Edits to an antibody Fv directed at a bacterial DUF721 protein

The target is a bacterial DUF721 domain-containing protein, and the sequence used here may be a single domain of it. The binding site is mostly helical and mixes charged side chains with aromatic and aliphatic ones. The binder is an antibody Fv made of VH and VL chains.

Target sequence: MSFDFVPLHSLLPKIIRKKELEPQFTGALMCHHFRKIVLDLWGEEALSFVCPISFKKGVLHVEVSTSAWAQQLEFKKRFLEEQLSVLCPSHAIQKWFIRINSTLSRPQNPFST

Starting design: VH: QVQLLESGAVLARPGTSVKISCKASGFSITDNTMHWVKQRPGQGLEWIGGNYGFFNKAMYDPKFQGRVTITADTSTSTVFMELSSLRSEDTAVYYCARKRLTRLDYWGQGTLVTVSS VL: DIQMTQSPSSLSASVGDRVTITCKASQDIDYSLSWYQQKPEKAPKSLIYYAYLLADGVPSRFSGSGSGTDYTLTISSLQPEDFATYYCLQWESSLGTFGGGTKVEIK

Predicted starting complex, target first:
Amino acid sequence: MSFDFVPLHSLLPKIIRKKELEPQFTGALMCHHFRKIVLDLWGEEALSFVCPISFKKGVLHVEVSTSAWAQQLEFKKRFLEEQLSVLCPSHAIQKWFIRINSTLSRPQNPFST
Amino acid sequence: QVQLLESGAVLARPGTSVKISCKASGFSITDNTMHWVKQRPGQGLEWIGGNYGFFNKAMYDPKFQGRVTITADTSTSTVFMELSSLRSEDTAVYYCARKRLTRLDYWGQGTLVTVSS
Amino acid sequence: DIQMTQSPSSLSASVGDRVTITCKASQDIDYSLSWYQQKPEKAPKSLIYYAYLLADGVPSRFSGSGSGTDYTLTISSLQPEDFATYYCLQWESSLGTFGGGTKVEIK
Repeated sequence: MSFDFVPLHSLLPKIIRKKELEPQFTGALMCHHFRKIVLDLWGEEALSFVCPISFKKGVLHVEVSTSAWAQQLEFKKRFLEEQLSVLCPSHAIQKWFIRINSTLSRPQNPFST
Repeated sequence: QVQLLESGAVLARPGTSVKISCKASGFSITDNTMHWVKQRPGQGLEWIGGNYGFFNKAMYDPKFQGRVTITADTSTSTVFMELSSLRSEDTAVYYCARKRLTRLDYWGQGTLVTVSS
Repeated sequence: DIQMTQSPSSLSASVGDRVTITCKASQDIDYSLSWYQQKPEKAPKSLIYYAYLLADGVPSRFSGSGSGTDYTLTISSLQPEDFATYYCLQWESSLGTFGGGTKVEIK
């Protein structure tokens, strides 16, 4: 079970300053920061279409609801990597793995409008 | 490099509308959210609203909902704020700003709007 | 509908003093808070973002702390150029709310 009884965001300062090199927190921290950047870039609704799954050994796994979102992530890779490097300076993305998952929950498809 | 240049000061009458602009250079407004902030003379800062440039979707503080419209023109890299049904309490400096990671990191110089009869 | 309570509304301190300013949100804002310095007749300047991160070019005497609903800006050793008004700004559900401001005056 990967459930953490303490919300990850309540540990952010400790994780950034004390635990940021330990493998067991790296993936969750990267995914948390990715969600915050997505929220900042595209708004709250985007979190239903773009879901970070894991970050392991420099590989960021992301699921998206449509091929249009996969394409949008490809266009924004450098921007996202730049923002993540500010929040996670010791953990660089070496590779992206983007998979389409049409079962992702979404309130509205932004590309239909 | 990054610059936000706002339109000039405006003198308006109560009950009319004003539309002010914020021209961005050094970055793409479609890759950022652009926000408007109000400051009355001698008073604090108030967030008015912002535009998520990629989706051209605006969010507003409920206090301004219905009177403010924030739009963007990507061909000119310009964000606009239109405020209608002007009142004396709308006399203020209006700032545009770029948002990144919870912060408004670059600000325009401010546009003074004066509402007087 | 998040409300921000910033305190104190003003304070006086001497050069070299440690100054603390607090912002309390009406609900958990998940570190989505930034701090600004504003001098008279100038646009605000970003100091702290994501509750803890120092903005580029900001002196290290400025720091941010807090979690949940309670956040603090600290100036470890007040300098003459720190005479200004300070604001917090929170972001939750894509809506922003400023605190009421804290005017810092040098004795």

Residues are numbered sequentially along each chain, not by an antibody scheme, and those without a VH or VL label belong to the target. All structures and effects reported here are computed predictions that have not been checked by experiment.

The VH T102M mutant, in CDR-H3, is expected to enhance affinity over the starting design. The threonine only grazes Asp40, whereas the methionine lies against Lys36. Its neighbours also gain packing: VH Lys99 with Asp40, VH Arg100 with Gln83 and VH Leu101 with Val86. A longer, flexible, nonpolar side chain probably suits the aliphatic stem of the target lysine and may help seat the loop. This mutant becomes the baseline, the best design so far, on which further edits are made and judged.

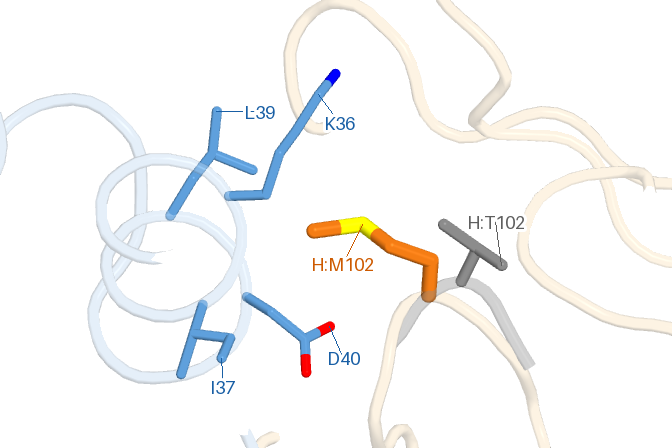
VH T102M near target Lys36, Ile37, Leu39 and Asp40, with the old side chain in gray, the new one in orange and target residues in blue. Here and below, any dashes link polar atoms that lie close in one sampled model; only those that persist from model to model count as bonds in the text.

Together, VL Y31R and S32K in CDR-L1 are expected to reduce affinity. VL Tyr31 hydrogen-bonds to the backbone of His9 and rests against His9, Leu12 and Pro13, while the arginine hardly reaches His9. VL Ser32 hydrogen-bonds to Lys36, and lysine in its place brings like charges close together. VH Met102 also trades Lys36 for Leu39, and some packing with Gln83 and Val86 is lost. Repulsion is a plausible cause, although the edits are not separated. Neither is kept.

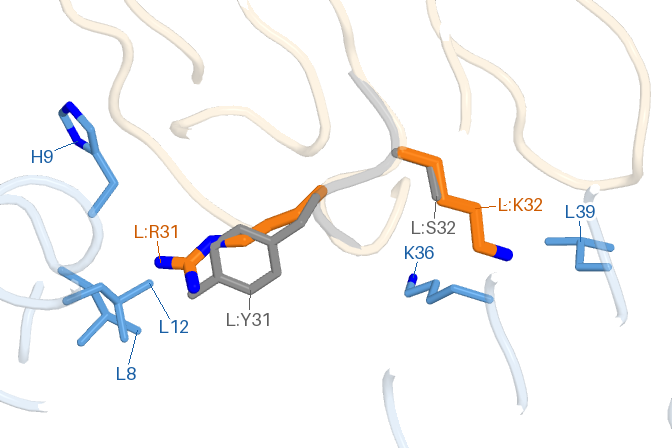
VL Y31R and S32K near target His9, Leu12 and Lys36, with the old binder overlaid on the new pose.

Combining VH D31S with VL Y31K is expected to leave affinity about the same. In CDR-H1, serine replaces a salt bridge to Lys76 with a hydrogen bond and gives up packing against Phe79. The new VL lysine finds no stable partner. Both the salt bridge and the tyrosine's contacts therefore appear dispensable, unless the edits offset each other. The baseline is unchanged.

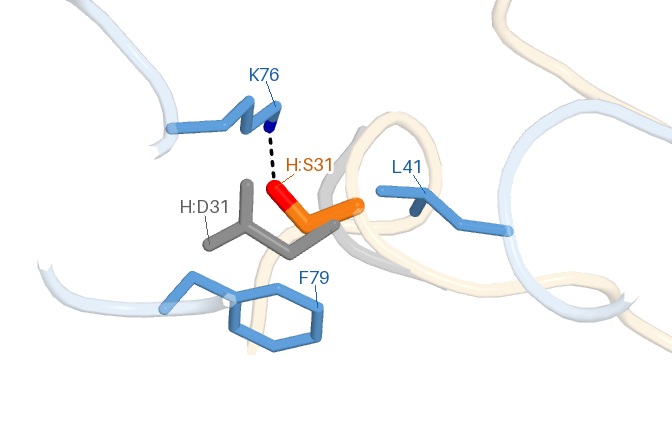
VH D31S near target Leu41, Lys76 and Phe79.

The mutant carrying VH F55V and VL Y31N is expected to help. In CDR-H2, valine preserves the phenylalanine's contact with Trp69, so a smaller hydrophobic group seems sufficient. The asparagine gives up the tyrosine's hold on His9, Leu12 and Pro13, while VL Ser94 in CDR-L3 gains a hydrogen bond to the backbone of Glu44. Reduced bulk may let the Fv settle more favorably, but neither edit can be credited alone. Both enter the baseline.

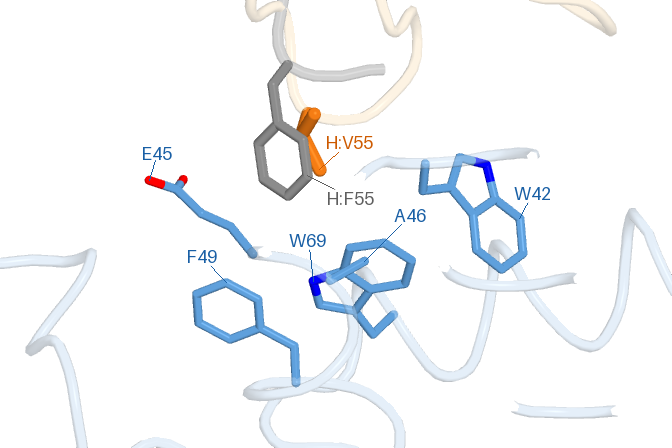
VH F55V near target Trp42, Glu45 and Trp69.

Pairing VH T33F with VH R100M is expected to reduce affinity sharply. The CDR-H1 threonine lightly touches Asp40 and Leu41, and the phenylalanine presses against Leu41 and Trp42. VH Val55 gains contact with Phe111, but VH Tyr52 loses Gly43, VH Phe54 loses Trp69 and VL Asp30 no longer packs against His9. In CDR-H3, methionine gives up the arginine's packing with Phe79 and only brushes Gln83. The added ring may displace CDR-H2, though either edit could be responsible. Both are discarded.

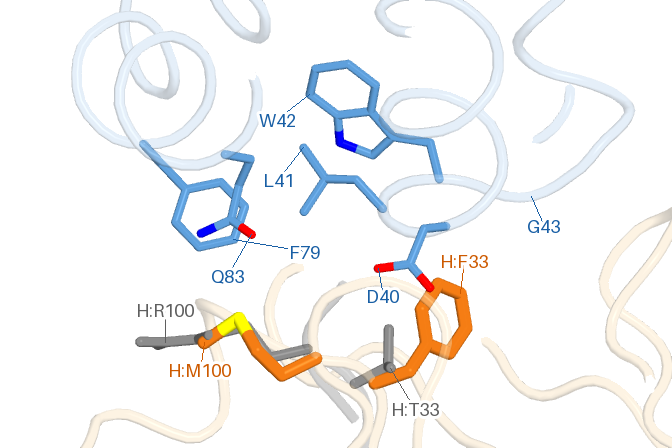
VH T33F and R100M near target Leu41, Trp42, Phe79 and Gln83.

VL Y50L, in CDR-L2, is expected to hurt greatly. The tyrosine hydrogen-bonds to His33 and lies against His33 and Leu87, whereas leucine retains only Leu87. VL Asp30 loses packing with His9 and Lys36, as does VH Phe54 with Trp69, and new contacts with Leu12 and Leu39 elsewhere do not compensate. This spot appears to favor a ring bearing a polar group over a purely hydrophobic side chain. The tyrosine stays.

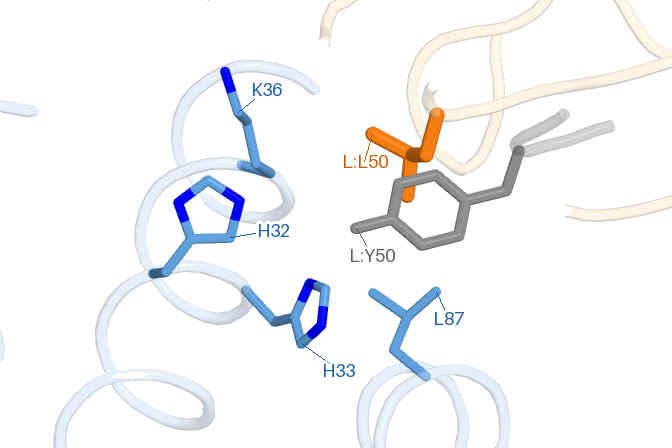
VL Y50L near target His32, His33, Lys36 and Leu87.

With VH D31F and VL Y52D, little change in affinity is expected. The phenylalanine exchanges the Lys76 salt bridge for packing against Phe75, Lys76 and Phe79, and the backbone of VH Thr30 gains a hydrogen bond to Lys76. In CDR-L2, aspartate forms a salt bridge with Arg17 where tyrosine has no lasting contact. These gains may be balanced by the lost bridge and by VL Asp30 losing its packing with His9 and Lys36. The edits are not carried forward.

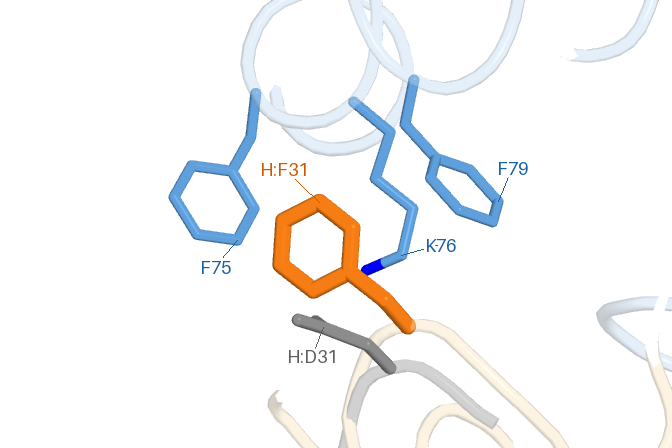
VH D31F near target Phe75, Lys76 and Phe79.

VH R100Q is expected to be roughly neutral. Arginine rests on Phe79, while glutamine only skims Asp40, Phe79 and Gln83. Neither the charge nor that packing seems essential. This hints that T33F drives the large loss in the earlier VH T33F and R100M pair, although methionine need not behave like glutamine. The baseline keeps the arginine.

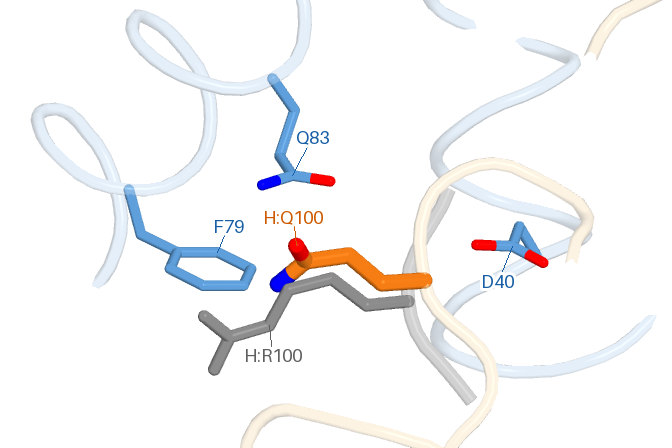
VH R100Q near target Asp40, Phe79 and Gln83.

The CDR-H3 double mutant VH L101N and M102H is expected to reduce affinity severely. In the baseline, VH Leu101 sits among Ile37, Gln83, Val86 and Leu87, VH Met102 lies along Lys36 and Asp40, and both hydrogen-bond to Asp40 through their backbones. The mutant cannot be placed reliably on the target, so its contacts are unknown. Polar side chains probably match this largely nonpolar patch poorly, but the share of each edit is unresolved. Neither is retained.

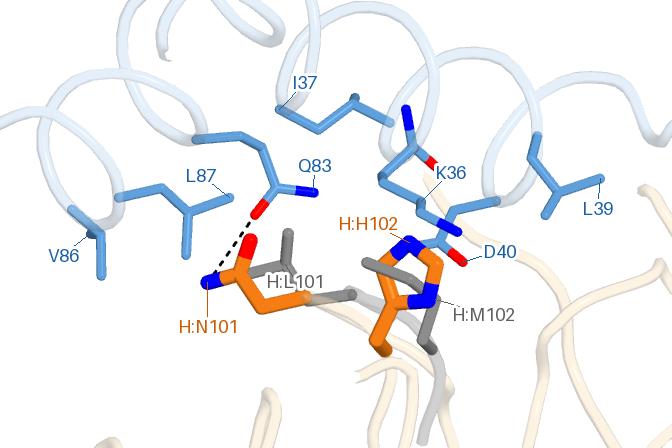
VH L101N and M102H with target Lys36, Ile37, Asp40, Gln83, Val86 and Leu87.

VH L101I is expected to hurt. Isoleucine keeps the backbone hydrogen bond to Asp40 and the packing with Gln83, Val86 and Leu87, but loses Ile37. VL Asp30 also stops packing against Lys36. Because the two side chains are isomers, shape is the likely explanation: branching nearer the backbone seems to fill the space beside Ile37 less well. Leucine remains.

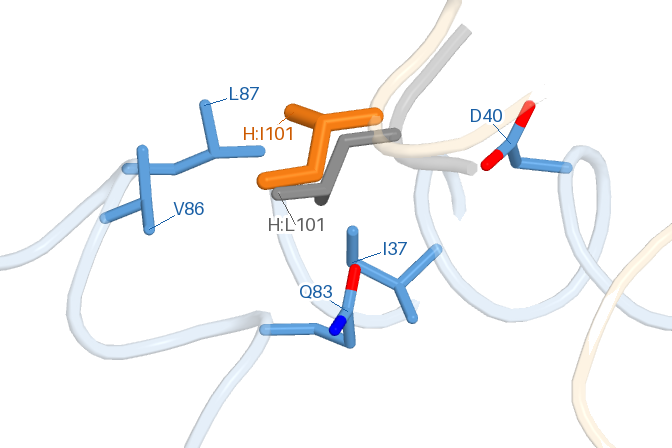
VH L101I near target Ile37, Asp40, Gln83, Val86 and Leu87.

In CDR-L2, VL L53V is expected to reduce affinity. Leucine makes glancing contact with Val86 and Leu87, the shorter valine makes no consistent contact, and VL Asp30 loses packing with His9. The leucine may shelter the edge of the hydrophobic patch, but such small differences explain the result only weakly. The edit is dropped.

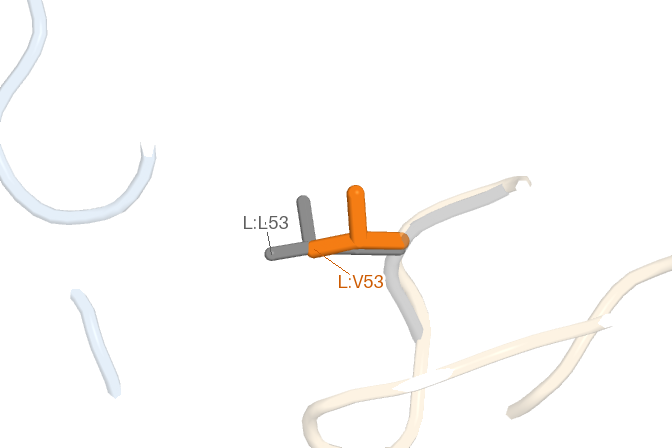
VL L53V, with the old binder overlaid on the new pose and no target residue close enough to be drawn.

VL W91F, in CDR-L3, is expected to enhance affinity. Neither ring engages the target steadily, so direct contact does not account for the gain. VL Tyr50 does acquire packing against Lys36, which suggests that the smaller ring acts indirectly by letting nearby loops adjust. The edit joins the baseline.

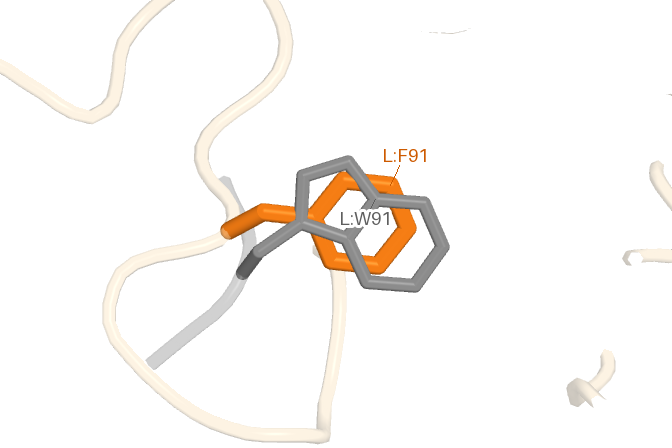
VL W91F, with no target residue close enough to be drawn.

On its own, VH D31F is expected to make little difference. The salt bridge to Lys76 again gives way to packing against Phe75, Lys76 and Phe79. A target lysine with aromatic neighbours can apparently accept either an opposite charge or a ring to similar effect. The baseline retains the aspartate.

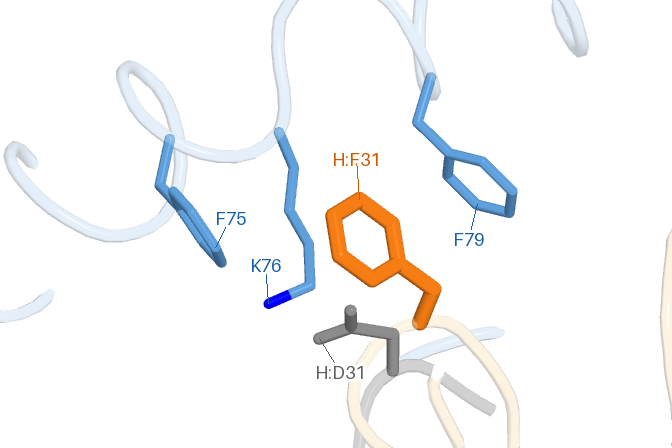
VH D31F as a single edit, near target Phe75, Lys76 and Phe79.

VH T33S is expected neither to help nor to hurt appreciably. Serine keeps the faint contact with Asp40 and loses the one with Leu41, while VH Lys57 gains packing against Glu45. The threonine's methyl group appears to contribute little. The edit is not adopted.

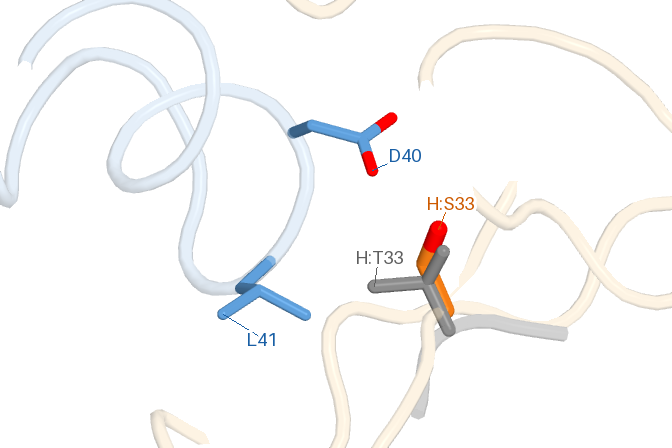
VH T33S near target Asp40 and Leu41.

The mutant combining VH K57R and L101F is expected to reduce affinity. In CDR-H2, arginine preserves the salt bridge to Glu45. The phenylalanine keeps Gln83 and Val86 and reaches Phe79 and Glu82, but loses Ile37, Leu87 and the backbone hydrogen bond to Asp40. Packing also lapses between VH Lys99 and Asp40, VL Tyr49 and Val86, and VL Tyr50 and Lys36, although VH Met102 gains Ile37 and VL Glu92 forms a salt bridge with Lys36. The ring is plausibly too large for the leucine's niche, but its effect is not isolated. Neither edit is kept.

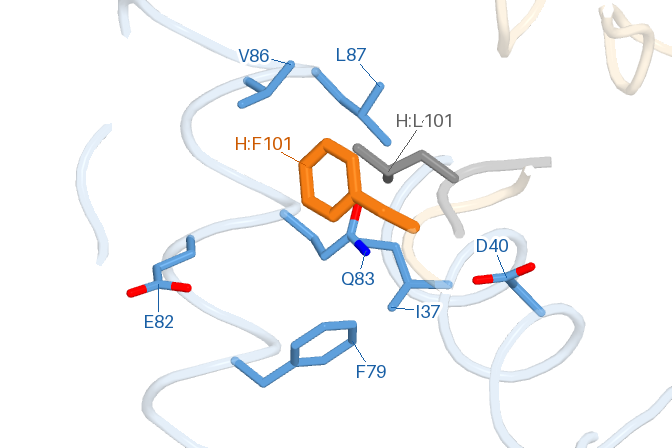
VH L101F near target Ile37, Asp40, Phe79, Glu82, Gln83, Val86 and Leu87.

The best design overall carries VH F55V and T102M with VL Y31N and W91F. Together these edits are expected to enhance affinity greatly over the start, and the interface is predicted with confidence.

Final design: VH: QVQLLESGAVLARPGTSVKISCKASGFSITDNTMHWVKQRPGQGLEWIGGNYGFVNKAMYDPKFQGRVTITADTSTSTVFMELSSLRSEDTAVYYCARKRLMRLDYWGQGTLVTVSS VL: DIQMTQSPSSLSASVGDRVTITCKASQDIDNSLSWYQQKPEKAPKSLIYYAYLLADGVPSRFSGSGSGTDYTLTISSLQPEDFATYYCLQFESSLGTFGGGTKVEIK

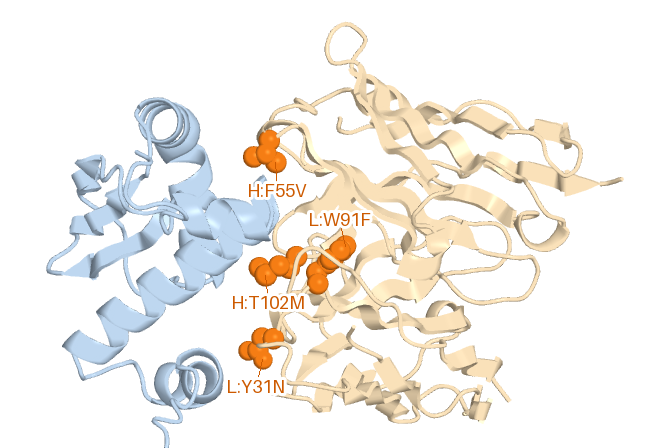
The final complex, with the target in pale blue, the binder in pale orange and side chains that differ from the start as orange spheres.

The predictions favor a binder anchored on the target surface spanning His33 to Asp40 and Gln83 to Leu87. They prefer leucine at VH 101, reaching Ile37, and methionine at VH 102, lying along Lys36, with both backbones bonded to Asp40. At VL 50 they prefer tyrosine, which both packs against and hydrogen-bonds to His33. Around this core, VH Lys99, VH Lys57 and VL Asp30 complement the charges of Asp40, Glu45 and Lys36, and VH Tyr52, Phe54 and Val55 cover the region of Trp42 and Trp69, though none of these is tested alone. Phenylalanine at VL 91 and leucine at VL 53 are favored despite little direct contact, while VH 31, VH 100 and VL 31 appear more tolerant. The predictions argue against isoleucine at VH 101, leucine at VL 50 and valine at VL 53. Less certainly, because the evidence comes from paired edits, they also argue against polar side chains at VH 101 and 102, bulky rings at VH 33 or 101, and a positive charge beside target Lys36.